# Substitutions in a minibinder against NADH dehydrogenase subunit E

The target was NADH dehydrogenase subunit E from Rhodobacterales, or possibly one domain of it, and the binder was a 63-residue miniprotein.

Target sequence: MRLRFLLPLILMASSGSVAAQGALERDPIVRAGFYAIGLADEVRRNCPQISPRLVRAYSYLKSLESYARNAGYSEAEIQALTKNKDAKNALRAEIRADLASRGATPGNASGYCAVGRQEIARGTEAGKLLQEN

Starting design: MSVEELIKKFEKSGSLLYLKRDFFGYSEEEFKIILKAMEKSGNPKYKNRIEDLKAFLEAIKKE

Folding the sequences together gives this model.
């Protein structure tokens, strides 16, 4: 008798509800990941003293891709997301609004640098993708 | 074109949001040009970026 084998936990195969089958761009992990990358992208583009950690950014994007596959999204769905200009523009607009509320506005490089240093110091996902020169 | 100007061009264009096919919006050759410029400059301020770019170029070869 191994009623422990029966344990509902195995039957909970609720881990098998992998596909919260909503749109990939709305997946919380994917969205948070793209937000972090996009924030780092805005900082490195506008702060001359901060540059990207390209290996980390590449590895992080690969990990989001792997996550999406394991969640049941197809290669076609993943590629469609990465090529979806409207979704990227909407996300970028949200990131730019956040940056503006933190003092990082067009033409104000020091504002972007301050945000970038804060992200690095706090060890956020965006900060992990950045390095000070 | 100076190393600083080349790096500024690189950092003002491209996107960290692209995967694999775009290599952040640049070709491998463009990365190699920038790498060589930073190395040729001899400026220690590029040390960490040189190391990162070399590691990145190796990482994409394993794809």

All structures and binding outcomes here were computed, not measured.

In the starting design, the backbone of binder residues 11 to 14 hydrogen-bonded to target R44 and R45. Further along the loop after helix 1, binder S15 and L16 engaged target D41, L17 lay against target F34 and I37, and K20 formed a salt bridge with target E65. The binder's helix 3 ran past target S51, L54, V55 and Y58.

Each mutant was made from the running best, initially this design, and compared with it.

## Helix 3 and the neighbouring loop

The substitution F56I greatly reduced predicted binding. Binder F56 had rested against target L54 and Y58, whereas the mutant could not be placed reliably on the target. The shorter, branched isoleucine probably could not cover this hydrophobic surface as a flat ring did. The starting design was kept.

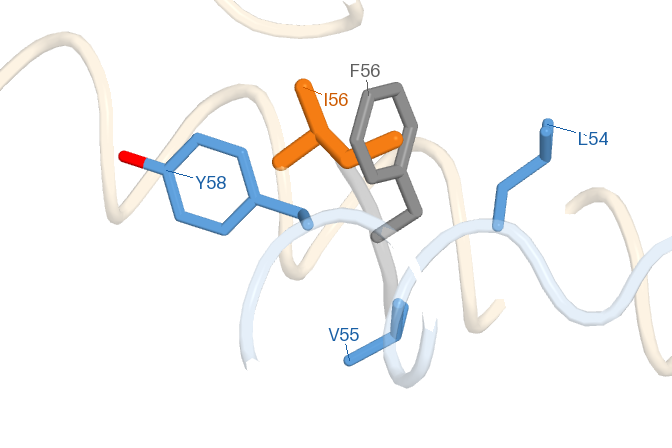
F56I near target L54, V55 and Y58, with the old side chain gray, the new one orange and target residues blue. Only one of the repeated predictions is pictured each time, with dashes for its possible hydrogen bonds; only those that persist from model to model count as bonds in the text.

D52S with A59K improved predicted binding and became the running best. Binder D52 had touched target R53 and L54 and hydrogen-bonded to the backbone of L54 and V55. The smaller, neutral serine bonded to the target backbone at P52 and L54, while K59 touched target Y58 as alanine had. Binder N48 and R49 also gained bonds to the target backbone. Serine may have let the helix settle more closely, but neither substitution was tested alone.

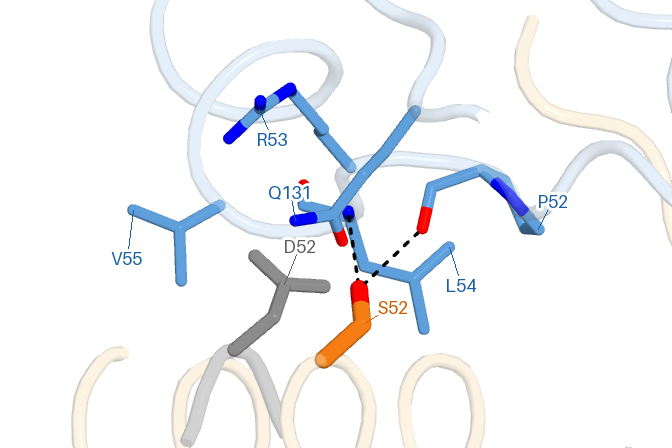
D52S beside target P52, R53, L54, V55 and Q131.

S15L and L17I together were predicted to be harmful and were dropped. Binder L15 gained a backbone hydrogen bond to target D41, which serine had only grazed in the running best. However, L17 had packed against target F34, I37 and K88, and isoleucine made little contact. Binder L16 also came away from target A40 and D41. Branching near the backbone may have suited position 17 poorly.

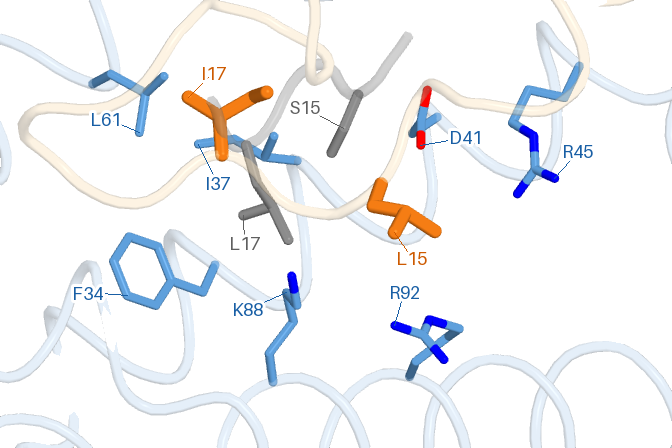
S15L and L17I among target F34, I37, D41, R45, L61, K88 and R92.

Pairing F23Y with F56I sharply reduced predicted binding, and the pair was discarded. Binder F23 had no consistent target contact, F56 had covered target L54 and Y58, and the mutant's placement was uncertain. Since F56I alone had done the same earlier, little could be learned about F23Y.

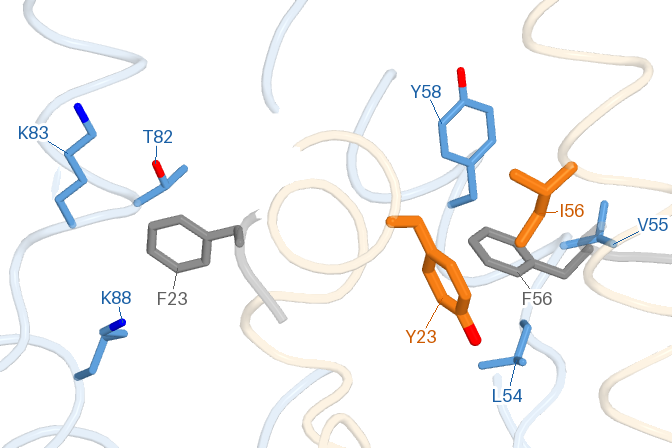
F56I and F23Y with target L54, V55, Y58, T82, K83 and K88.

The combination of G14S, L16F and E63A reduced predicted binding and was not kept. Binder S14 still bonded to target R44 and R45, and F16 spread over target I37, P52, L54 and A57, a wider area than leucine had reached. Alanine, though, gave up the hydrogen bond to target Y58 and the salt bridge to target K62 made by binder E63. Those losses may have outweighed the added packing.

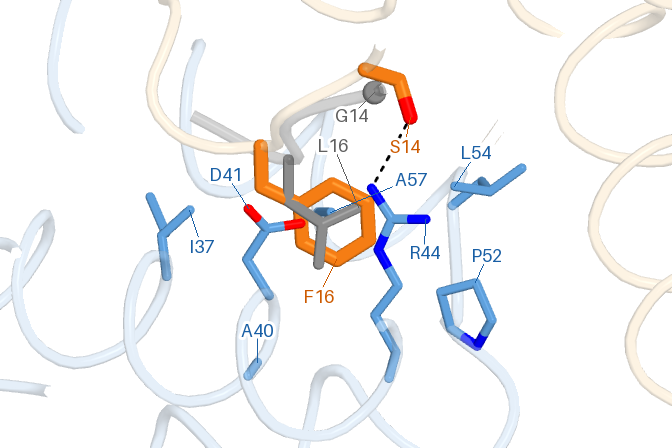
L16F and G14S near target I37, A40, D41, R44, P52, L54 and A57.

## The loop at target D41, R44 and R45, and contacts near the target's C-terminus

S13G with N48A was predicted to be helpful and gave a new running best. Binder S13 had made no lasting contact in the preceding design, while G13 bonded through its backbone to target R44. Binder A48 lost asparagine's bond to the backbone of target E132 but stayed against Q131, and binder K45 and R49 gained bonds to target N133. The smaller residue at 48 may have made room for the target's C-terminus.

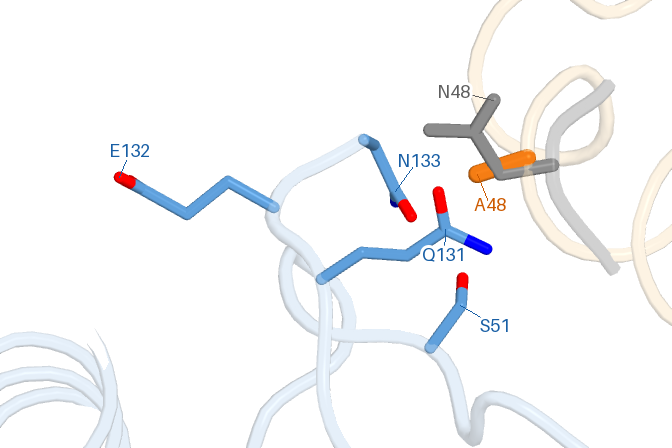
N48A beside target S51, Q131, E132 and N133.

Predicted binding was improved by K8E, S15F and A55E, and all three were carried forward. Binder S15 had hydrogen-bonded to target D41. Phenylalanine bonded there through its backbone and added packing against target R44 and L54. Binder E55 rested on target V55, which alanine had hardly reached, while position 8 stayed out of steady contact. The ring plausibly helped by covering the leucine and the arginine's nonpolar stem, though its share was not isolated.

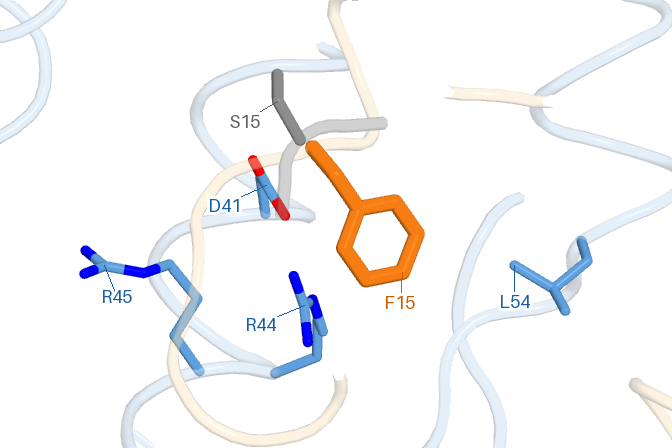
S15F with target D41, R44, R45 and L54.

G14P on its own improved predicted binding and joined the running best. Binder G14 had by then only brushed the target, whereas proline packed against target R45. Binder F15 gained contact with target P52, Y18 with target T82, and F23 with target Y58, although L16 lost some packing. Proline restricts the backbone and may have held the loop in a shape that fitted this surface.

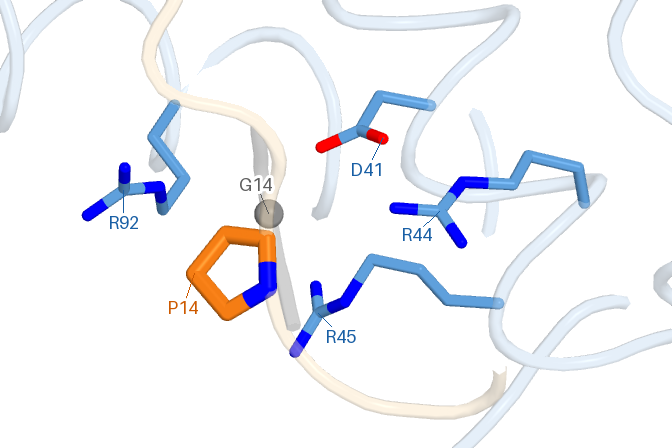
G14P near target D41, R44, R45 and R92.

R49K left predicted binding about unchanged and was not adopted. Binder R49 had hydrogen-bonded to target S51, N133 and the backbone of P48. Lysine kept the bond to S51, and binder E11 regained a backbone bond to target R44. A long, positively charged donor that reached S51 appeared to be enough.

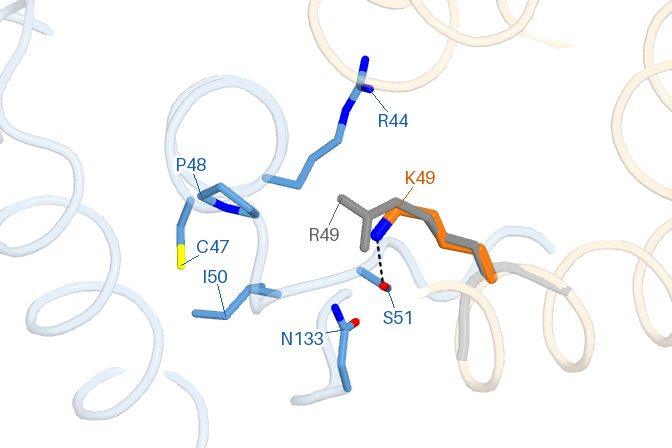
R49K among target R44, C47, P48, I50, S51 and N133.

F10Y with F15S was predicted to be very harmful, and the running best stood. Binder F10 had bonded through its backbone to target R44, which Y10 scarcely reached. Binder S15 bonded to target D41 but lost the ring's packing on R44, P52 and L54. New backbone bonds from the loop to target R45 did not make up the difference. This fitted a role for the ring at 15, although F10Y may also have contributed.

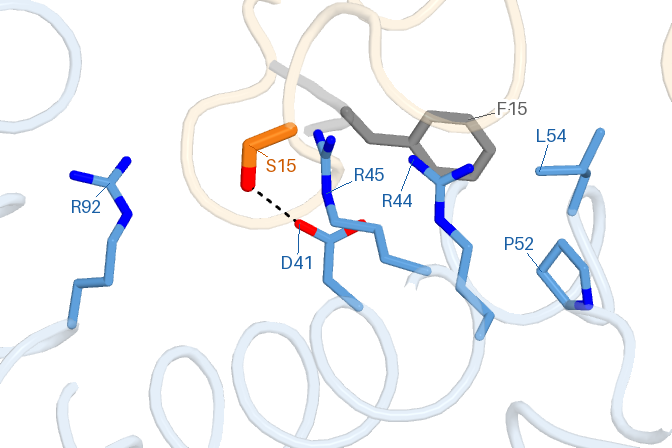
F15S with target D41, R44, R45, P52, L54 and R92.

## The hydrophobic contacts of the loop and helix 3

L17M and D22I together reduced predicted binding substantially and were set aside. Binder L17 had packed against target I37, while methionine only skimmed target F34. Position 22 had no stable contact in either form. Binder Y18 also left target T82, and L19 left target E65 and I78, suggesting that either substitution or both had disturbed this stretch of loop.

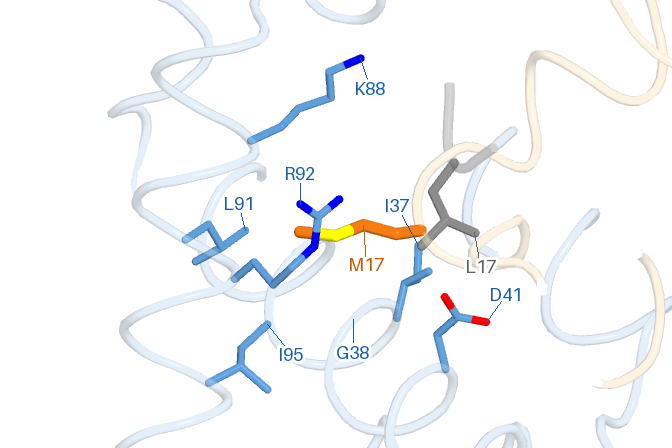
L17M near target I37, G38, D41, K88, L91, R92 and I95.

A mutant carrying E11H, L53F and E63V showed a large reduction in predicted binding and was rejected. Binder E11 had lightly touched target R44 and R45, L53 had packed on target L54, and E63 had hydrogen-bonded to target Y58. No trustworthy arrangement emerged for the mutant. Crowding by phenylalanine and the loss of the glutamate's bond were possible causes that could not be separated.

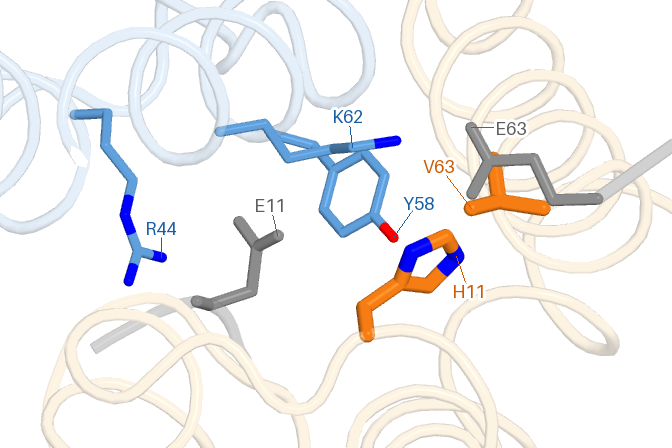
E11H and E63V with target R44, Y58 and K62, the mutant laid onto the earlier design's pose.

P14V with L53Y was likewise predicted to be strongly harmful and was not retained. Binder V14 traded proline's packing on target R45 for packing on R44 and backbone bonds to both arginines. Binder Y53 still touched target L54. Yet binder F10 and G13 lost their backbone bonds to target R44, and F15 lost its bond to target D41. Releasing the proline's constraint or enlarging residue 53 may have shifted the binder.

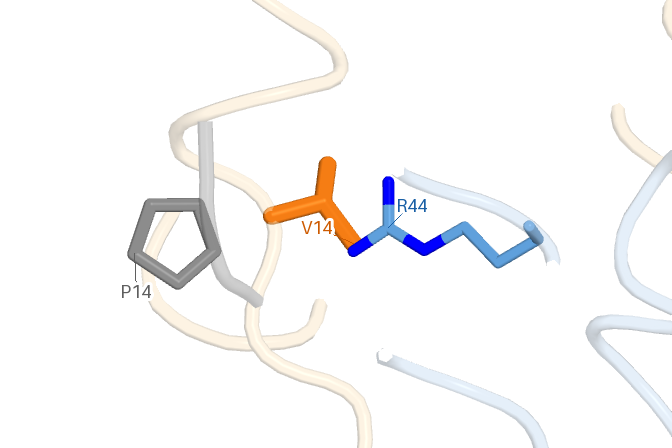
P14V beside target R44, with the old binder laid onto the new pose.

## The surface around target S51, V55 and R44

R49Q alone greatly reduced predicted binding, so arginine stayed. In place of binder R49's bonds to target P48, S51 and N133, glutamine made only marginal contact with S51. Distant packing by binder P14, L17 and Y18 was also lost. Since lysine had been tolerated, glutamine probably lacked the necessary reach, positive charge or both.

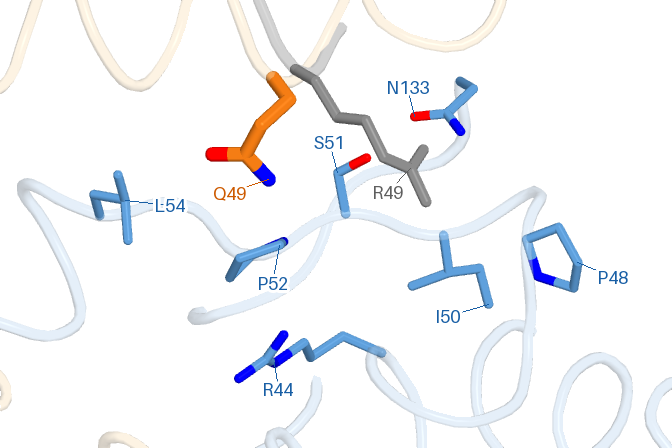
R49Q among target R44, P48, I50, S51, P52, L54 and N133.

With F15Q and K59R, predicted binding was reduced, and neither was kept. Binder Q15 retained the backbone bond to target D41 and the packing on R44, but no longer covered target P52 and L54. Binder R59 stayed on target V55 and bonded to target S59, but lost lysine's contact with Y58 and sat near the positively charged target K62. Lost hydrophobic packing and charge repulsion could each have contributed.

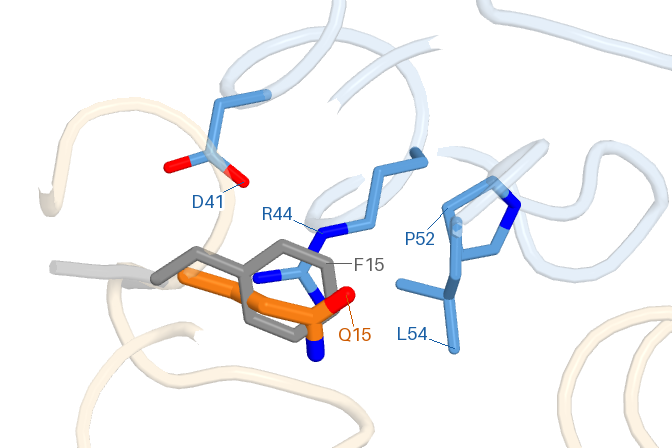
F15Q with target D41, R44, P52 and L54.

G13S was predicted to be harmless, with no clear gain, so glycine remained. Both residues bonded to target R44 through the backbone, which probably made the side chain unimportant. This hinted that the earlier gain from S13G with N48A owed more to N48A, although the surrounding loop had since changed.

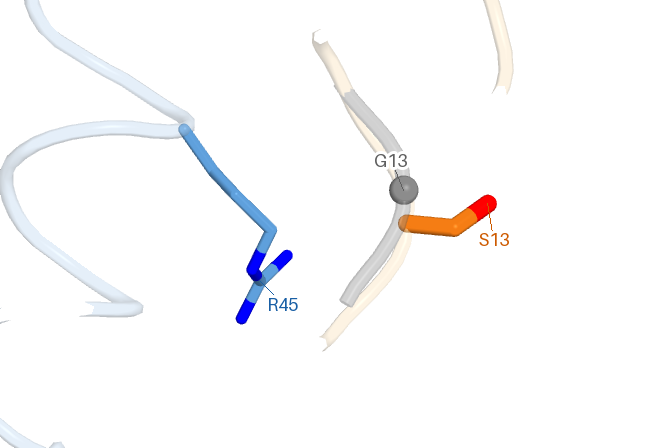
G13S near target R45.

## What the target wants from a binder

The best design overall was the one reached with G14P, carrying K8E, S13G, G14P, S15F, N48A, D52S, A55E and A59K. Its predicted binding was greatly improved over the start, and its interface was modelled with confidence.

Final design: MSVEELIEKFEKGPFLLYLKRDFFGYSEEEFKIILKAMEKSGNPKYKARIESLKEFLEKIKKE

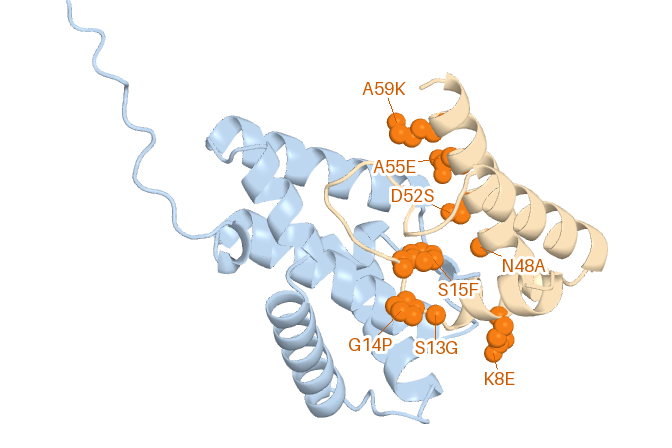
The final complex, with the target pale blue, the binder pale orange and side chains that differ from the start as orange spheres.

The predictions favored a loop that offered backbone hydrogen bonds to target D41, R44 and R45, with proline at binder position 14 and either glycine or serine at 13. They also favored broad hydrophobic coverage. Binder F15 lay over target R44, P52 and L54, L17 against target I37, and F56 over target L54, V55 and Y58. Binder L19 and F24, never substituted, extended this packing to target L61 and its neighbours.

Along helix 3, the predictions favored arginine or lysine at binder position 49 to reach target S51. The best design also had small residues at 48 and 52 near the target backbone, long side chains at 55 and 59 over target V55, and E63 bonded to target Y58, though none of these was tested alone.

The clearest substitutions to avoid were F56I and R49Q, each predicted to be very harmful by itself. With less certainty, because other substitutions accompanied them, the predictions also disfavored replacing binder F15 with a polar residue, changing P14 or L17, placing an aromatic ring at 53, and removing the glutamate at 63.